Reshaping a minibinder against bacteriophage lambda head decoration protein D

The surface that the binder covers on bacteriophage lambda head decoration protein D is made of short strands and the loops around them. The strands offer exposed backbone, small polar side chains and a few nonpolar ones, while the loops add several charges. The binder, a helical protein of 94 residues, meets this surface mainly with its first two helices. All the structures described here are computer models, and the binding outcomes are predictions drawn from them, not measurements.

The target sequence is MYWKKETYKTDMEILATEANLVTFSGTVKSANITPDEHGRKYVTAGSLMDATGVVVTVNGDALTGTPVGILYKTVDVTKGDMPCSLVVEGYLRADRVLAGLSDKVVSAIKSALPNIKFR

The starting binder sequence is DEEDDEEDKYMSEEFLQRLRNAITSSLDILEKKLKGDGDDSDEELDQIEEFLNNADRELRYLYRAAGGANADLFEEVFQRVQQVIRLLQERRAQ

This is the structural model for those sequences.
Amino acid sequence: MYWKKETYKTDMEILATEANLVTFSGTVKSANITPDEHGRKYVTAGSLMDATGVVVTVNGDALTGTPVGILYKTVDVTKGDMPCSLVVEGYLRADRVLAGLSDKVVSAIKSALPNIKFR
Amino acid sequence: DEEDDEEDKYMSEEFLQRLRNAITSSLDILEKKLKGDGDDSDEELDQIEEFLNNADRELRYLYRAAGGANADLFEEVFQRVQQVIRLLQERRAQ
Repeated sequence: MYWKKETYKTDMEILATEANLVTFSGTVKSANITPDEHGRKYVTAGSLMDATGVVVTVNGDALTGTPVGILYKTVDVTKGDMPCSLVVEGYLRADRVLAGLSDKVVSAIKSALPNIKFR
Repeated sequence: DEEDDEEDKYMSEEFLQRLRNAITSSLDILEKKLKGDGDDSDEELDQIEEFLNNADRELRYLYRAAGGANADLFEEVFQRVQQVIRLLQERRAQ
């Protein structure tokens, strides 16, 4: 058995299963992230990310941009832009990623990310 | 081979160029950070390690799927990942 220590340190926070997981490298931009009460800037696992490293959010029944992947692990961008891993294929938990979203928003997400299954 | 359609989406020249550019950009950020002042916390270094672990796994998956095609591109990116891993190890040793 060789090097797989990231599985030990993190639970399957947004994963329904590890089967068929494909992630690609991306960057999380720090500029538009609001600091928390301790001055830290976090982008949480499960966030939708566009191709430029900006978080895609919801405005009414629409997305604010075009997601290219879903953030695999929470990223701390307090000190500036940071590399990240974006899920582009795999099985994610619907209750962790899609909770509270309208059917129109969920359909938009599934259309933009057709290789992600939500369970 | 009934699975050609899914593997072909990851083997196009356009996809491979995007992969190279994205990973290289990420590694350039990390290289500058790891060569800098060295005020990174253990948590920040763990985040970098987690990214590098995921990148290595992603590249190994794509390398196998390519069946030997584009070996020069994959070797180039693997060497860059290993270079940044060495910088991380050196930073942790300080």

Each step makes one or more substitutions in the working design, the best binder so far, and is judged against it.

Step 1 is K33M + E58Q. Binder Lys33 rests on target Met82, and binder Glu58 lies against target Thr23 and Phe24. If this pair is engineered into the binder, the target is predicted to find it a tighter partner, and the variant becomes the working design. Met33 keeps the Met82 contact. In a shifted pose, Gln58 lies on target Val22 and Thr23 and hydrogen bonds to the Thr23 backbone, while binder Ala22 and Ser26 reach target Ser25 and binder Glu50 forms a salt bridge with target Lys73. An amide may suit exposed backbone better than a carboxylate, though this step cannot divide the credit.

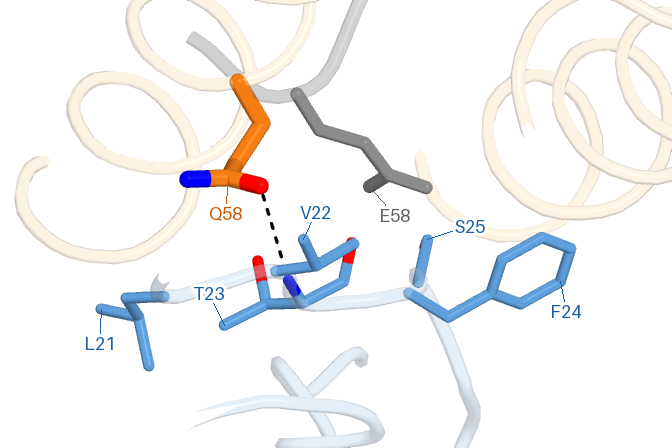
E58Q beside target Val22, Thr23 and Phe24, with the old side chain gray, the new one orange and the target's residues blue. Each close-up shows one of several predicted models, with close polar atoms joined by dashes; the text goes by what most predictions agree on, which may be fewer bonds.

Step 2 is I29R + R57Y + Q89G. Binder Ile29 sits on target Pro83, Arg57 leans on target Tyr8, and Gln89 grazes target Trp3. Once these are introduced, the modelled interaction weakens greatly, and they are discarded. The pose moves, Arg29 touches Pro83 and bonds to the backbone of target Asp81, and neither Tyr57 nor Gly89 keeps a steady contact. The new bond may be poor compensation for lost nonpolar packing and a helix-weakening glycine.

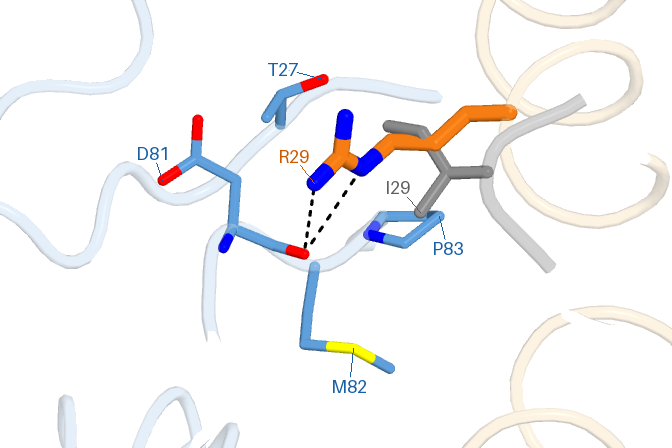
I29R near target Asp81, Met82 and Pro83.

Step 3 is F51L + R57D. Binder Phe51 covers target Ser25, Pro83 and Cys84, and Arg57 touches target Tyr8. Given this pair, the variant is expected to fall far short of the working design in binding. No reliable pose emerges. Leucine may be too small to replace the ring, but the charge reversal at 57 could also be responsible.

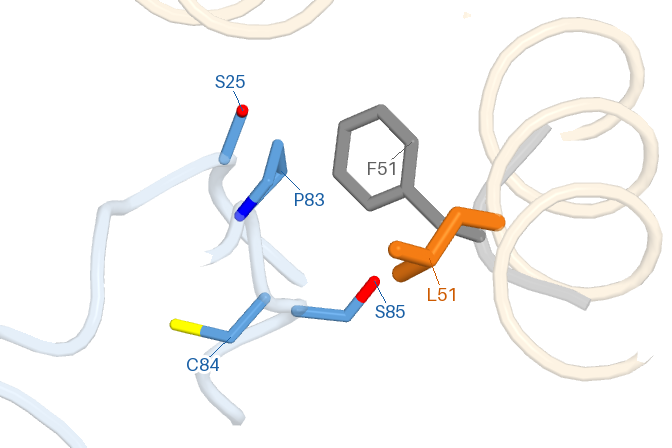
F51L laid onto the earlier pose, with target Ser25, Pro83 and Cys84.

Step 4 is L19M, at a first-helix residue that touches target Phe24. With methionine engineered in, the target is predicted to find the binder an essentially unchanged partner, so leucine stays. Met19 makes the same contact, suggesting that either nonpolar chain serves.

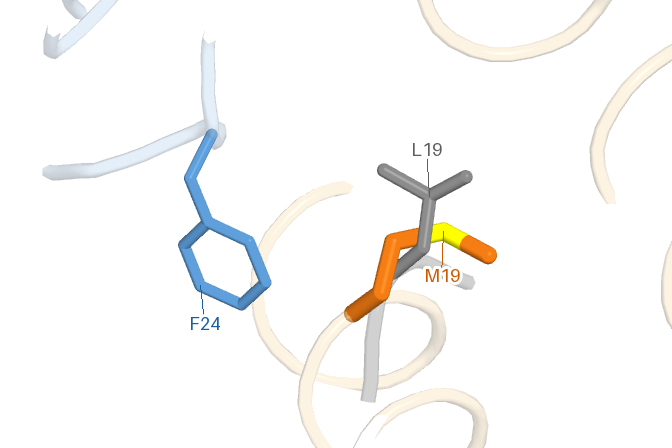
L19M beside target Phe24.

Step 5 is M11N, at a binder loop residue with no steady target contact. Once it is introduced, the predicted interaction strengthens, and Asn11 joins the working design. It makes no lasting contact either, and the bond from binder Ser26 to target Ser25 disappears, so the contacts do not explain the gain.

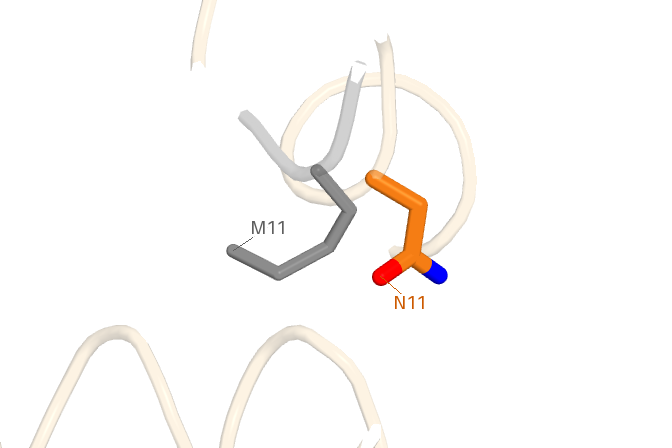
M11N, with no target residue close enough to be drawn.

Step 6 is K9R + S26Y + E50M. Binder Lys9 forms a salt bridge with target Glu89, and Glu50 forms one with target Lys73. Binder Ser26 touches target Pro83 and bonds to the backbone of target Gly26. Given these substitutions, the variant is expected to bind far less well than the working design. It has no dependable placement on the target. Tyrosine may crowd the close approach that serine allows, and methionine cannot form a salt bridge, but neither effect is isolated.

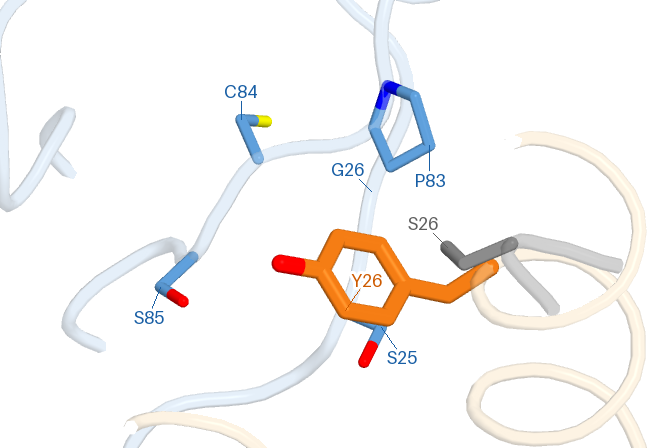
S26Y laid onto the earlier pose, with target Ser25, Gly26 and Pro83.

Step 7 is I48K + F51M. Binder Ile48 brushes target Met82, and Phe51 spans target Ser25, Pro83 and Cys84. If both are engineered in, the target is predicted to find the binder a much looser partner. The model cannot settle on a pose. A second setback without Phe51 suggests that its broad ring matters, although lysine may itself disturb the packing around position 48.

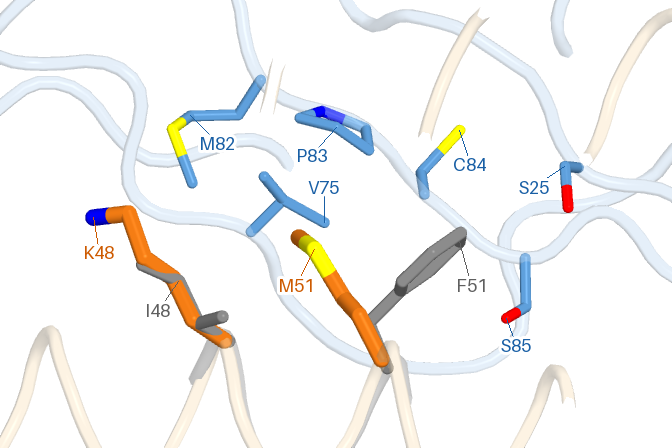
F51M and I48K laid onto the earlier pose, with target Ser25, Met82, Pro83 and Cys84.

Step 8 is Q47I. Binder Gln47 lies against target Val75, Asp76 and Met82 and hydrogen bonds to the Asp76 backbone. Once isoleucine is introduced, the computed interaction weakens sharply, and no convincing pose remains. This substitution stands alone, so the loss belongs to position 47. Isoleucine is shorter, branched and without an amide, and probably leaves the target's loop backbone unpartnered.

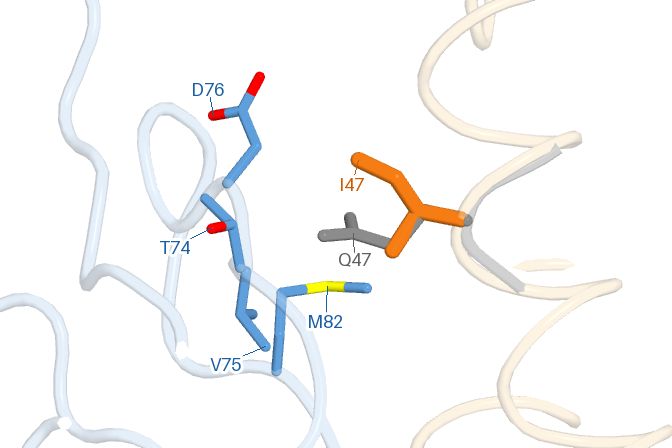
Q47I laid onto the earlier pose, with target Val75, Asp76 and Met82.

Step 9 is R18K + L30N + N54L. Binder Arg18 rests on target Phe24 and Leu30 on target Pro83, while Asn54 touches target Tyr72 and bonds to target Thr23 and Ser85. Given this set, the variant is expected to fall short of the working design. Lys18 only skims Phe24, Asn30 stays on Pro83, and Leu54 meets Tyr72 and Ser85 without hydrogen bonds. A polar group now faces proline and a nonpolar one faces a hydroxyl, and either mismatch could contribute.

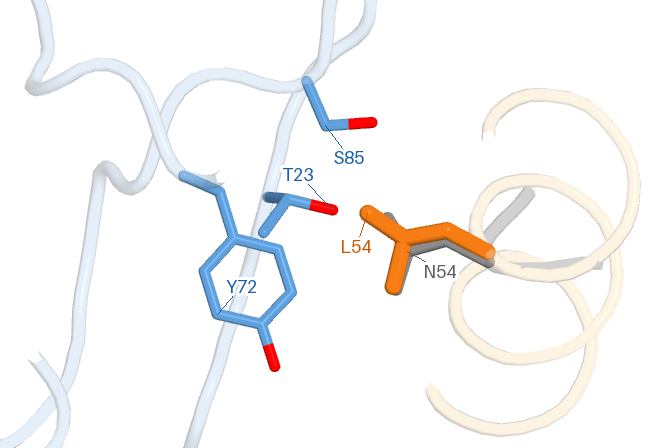
N54L among target Thr23, Tyr72 and Ser85.

Step 10 is D39P + N54E + Q58E. The backbone of binder Asp39 bonds to target Lys79, Asn54 bonds to target Thr23 and Ser85, and Gln58 now bonds to the backbone of target Leu21 and Thr23. With these engineered in, the target is predicted to find the binder a far looser partner. Pro39 scarcely reaches Lys79. Glu54 keeps the Ser85 bond and gains a salt bridge to target Lys73, but neither it nor Glu58 bonds to Thr23. Binder Arg18 and Ala22 also leave target Phe24 and Ser25. The salt bridge apparently cannot offset this loosening along the strand.

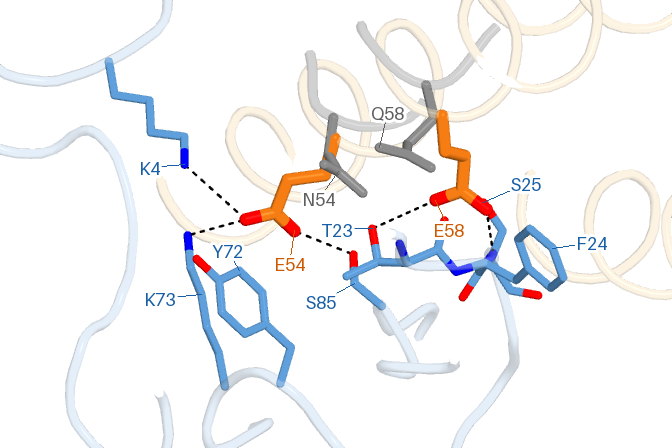
Q58E and N54E with target Thr23, Phe24, Tyr72, Lys73 and Ser85.

Step 11 is D39A, at the loop residue whose backbone bonds to target Lys79. Once it is introduced, the modelled interaction persists about unaltered, and Asp39 is retained. Ala39 has no steady contact, and the salt bridge from binder Glu50 to target Lys73 is lost, as is the close approach of like charges between binder Glu44 and target Asp76. These changes may cancel, or simply matter little.

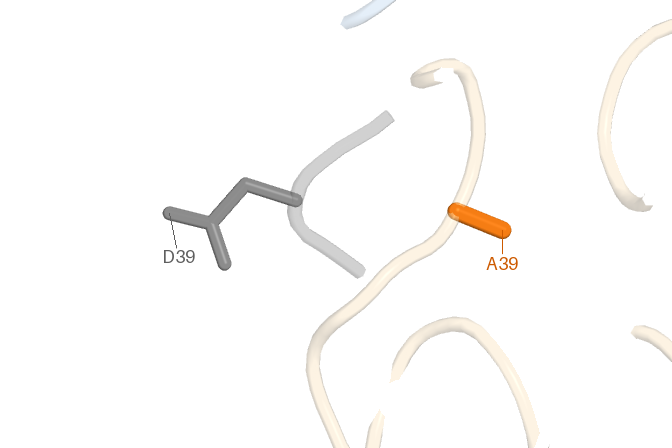
D39A, with the old binder laid onto the new pose and no target residue near enough to be drawn.

Step 12 is K9R + Y10G + E44Q. Binder Lys9 and Tyr10 engage target Glu89 by a salt bridge and a hydrogen bond. Binder Glu44 pairs with target Arg40 and Lys79, though it lies near target Asp76. Given these substitutions, the variant is expected to trail the working design badly. Arg9 preserves its salt bridge, Gly10 loses contact, and Gln44 merely grazes target Met82. Binder Arg18 also leaves target Phe24. The lost charge pairing at 44 is a plausible cause, as is a more flexible loop at 10.

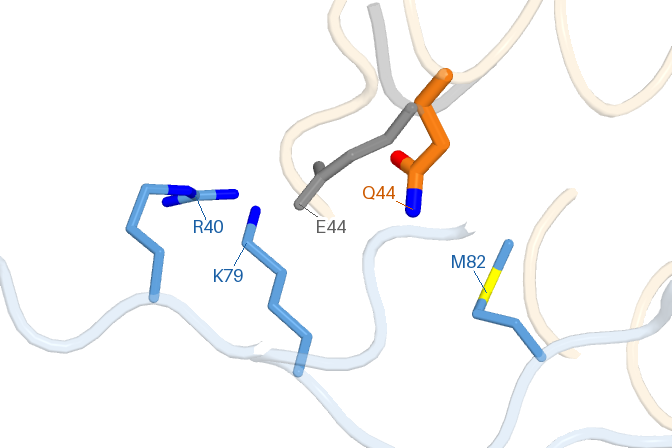
E44Q with target Arg40, Lys79 and Met82.

Step 13 is Q58E alone. Binder Gln58 lies on target Val22 and Thr23, bonding to the backbone of target Leu21 and Thr23. If glutamate is restored, the target is predicted to find the binder a much looser partner. Glu58 rests on target Thr23 and Phe24 without those bonds. The pose shifts, bringing binder Tyr10 onto Phe24 and taking binder Arg18 and Ala22 off the strand. Glutamine can donate hydrogen bonds to backbone carbonyls and charged glutamate cannot, which likely explains this result and much of steps 1 and 10.

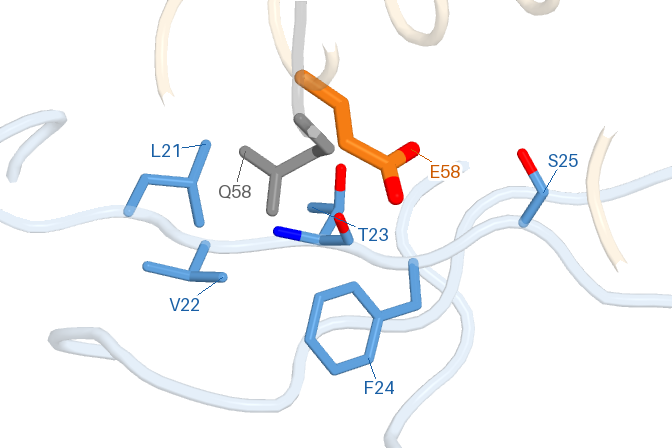
Q58E along target Leu21, Val22, Thr23 and Phe24.

Step 14 is I23V, where binder Ile23 lightly touches target Ser25. Once valine is introduced, the predicted interaction weakens, and it is set aside. Val23 actually sits more fully on Ser25, so the contacts do not account for the loss. The smaller side chain may support the binder's own fold less well.

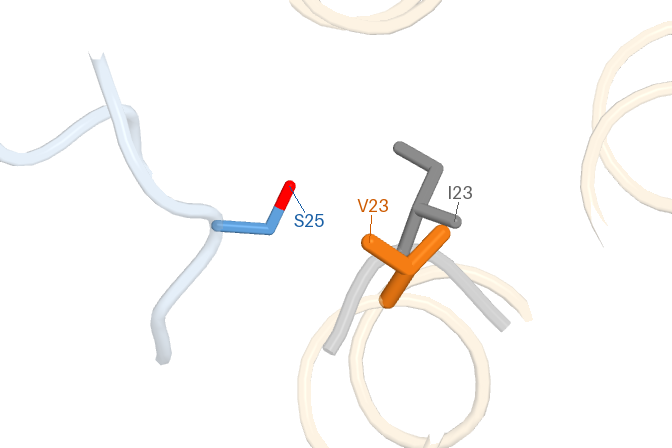
I23V beside target Ser25.

Step 15 is I23Y + M33K. Binder Ile23 is at the fringe of target Ser25, and Met33 rests on target Met82. Given this pair, the variant is expected to roughly equal the working design, which stays as it is. Tyr23 lies on Ser25 and bonds to it through its own backbone, and Lys33 keeps the Met82 contact. Binder Ala22 and Ser26 gain bonds to Ser25, while binder Glu50 loses its salt bridge. Both positions may be tolerant of these residues, or their effects may offset.

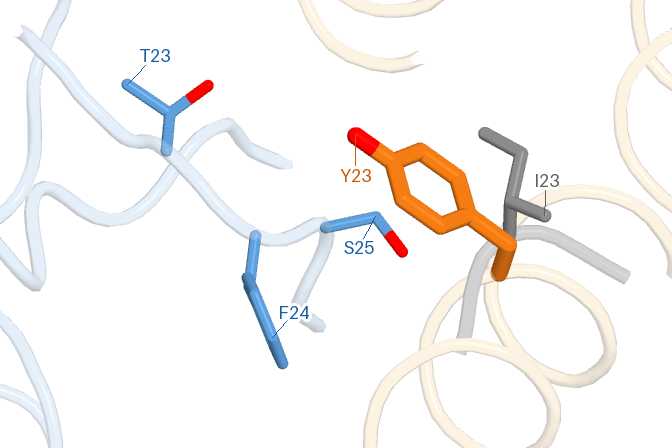
I23Y near target Thr23, Phe24 and Ser25.

Step 16 is E2P + L16M + L62M. Binder Glu2 and Leu16 have no steady target contact, and Leu62 touches target Val22. If these are engineered in, the target is predicted to find the binder a tighter partner, and all three enter the working design. Pro2 and Met16 still make no regular contact, while Met62 reaches target Phe24. The Tyr10 bond to target Glu89 and the Glu50 bridge to target Lys73 are lost. Flexible methionine fitting against the ring could explain the gain, but its share is not isolated.

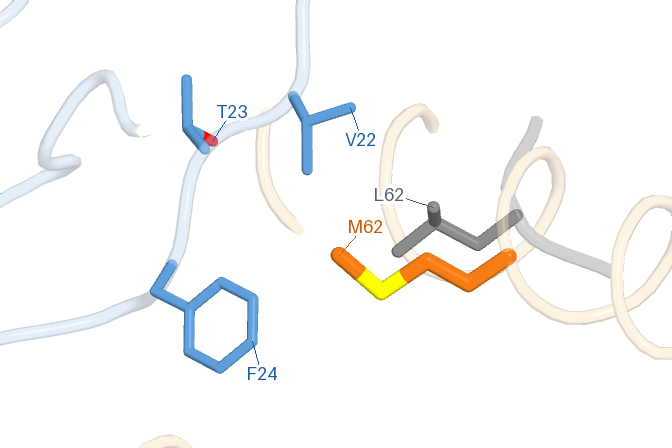
L62M with target Val22, Thr23 and Phe24.

Step 17 is S26T + D28E. Binder Ser26 bonds to the backbone of target Gly26 and touches target Pro83, while Asp28 has no steady contact. Once these are introduced, the computed interaction weakens, and they are dropped. Thr26 presses on target Ser25, Gly26 and Pro83 without the hydrogen bond, and Glu28 stays clear. Binder Leu19 regains target Phe24 and Glu50 its salt bridge. Together with step 6, this suggests little room at 26, though neither step changes it alone.

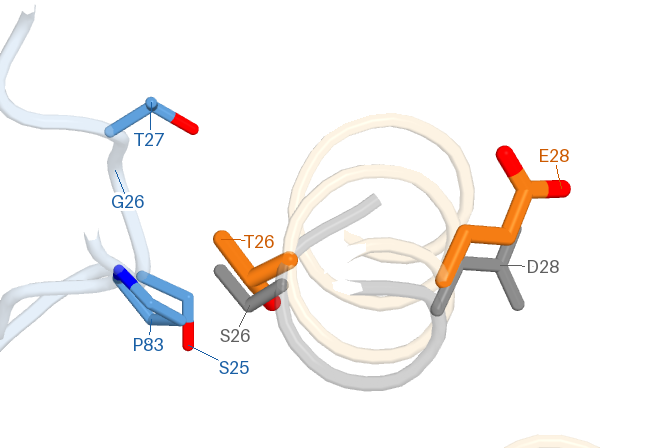
S26T and D28E, with target Ser25, Gly26, Thr27 and Pro83.

The best design overall comes from step 16 and carries E2P + M11N + L16M + K33M + E58Q + L62M. It is predicted to bind far better than the starting binder, with a confidently modelled interface.

Its sequence is DPEDDEEDKYNSEEFMQRLRNAITSSLDILEKMLKGDGDDSDEELDQIEEFLNNADRQLRYMYRAAGGANADLFEEVFQRVQQVIRLLQERRAQ

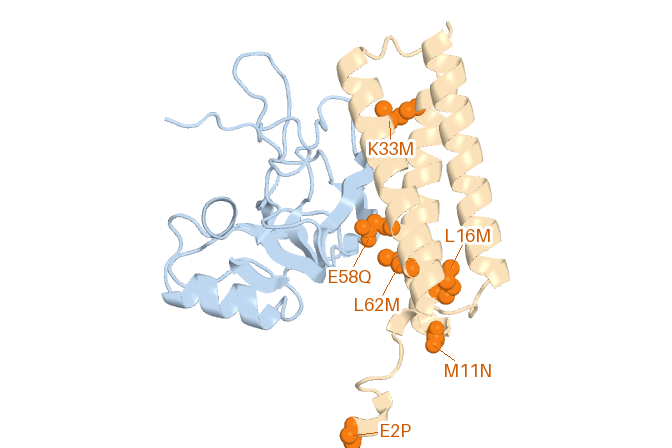
The final complex, with the target pale blue, the binder pale orange and the side chains that differ from the start as orange spheres.

Against this target, the predictions most clearly favor glutamines that bond to exposed backbone: binder Gln47 at target Asp76, and binder Gln58 at target Leu21 and Thr23. Isoleucine at 47 and glutamate at 58 are each very costly alone. On evidence from combined substitutions, they also favor aromatic Phe51 over target Ser25, Pro83 and Cys84, nonpolar Ile29 and Leu30 on Pro83, small Ser26 at target Gly26, and Asn54 between target Thr23 and Ser85. Binder Phe15, Arg18 and Met62 cover target Phe24, and acidic Glu44 meets target Arg40 and Lys79. Positions 19 and 39 accept the alternatives tried alone, and the Glu50 salt bridge appears dispensable. The changes to avoid are those that give up a hydrogen bond to the target's backbone, remove the ring at 51, add bulk at 26, shrink position 23 or put polar groups against Pro83.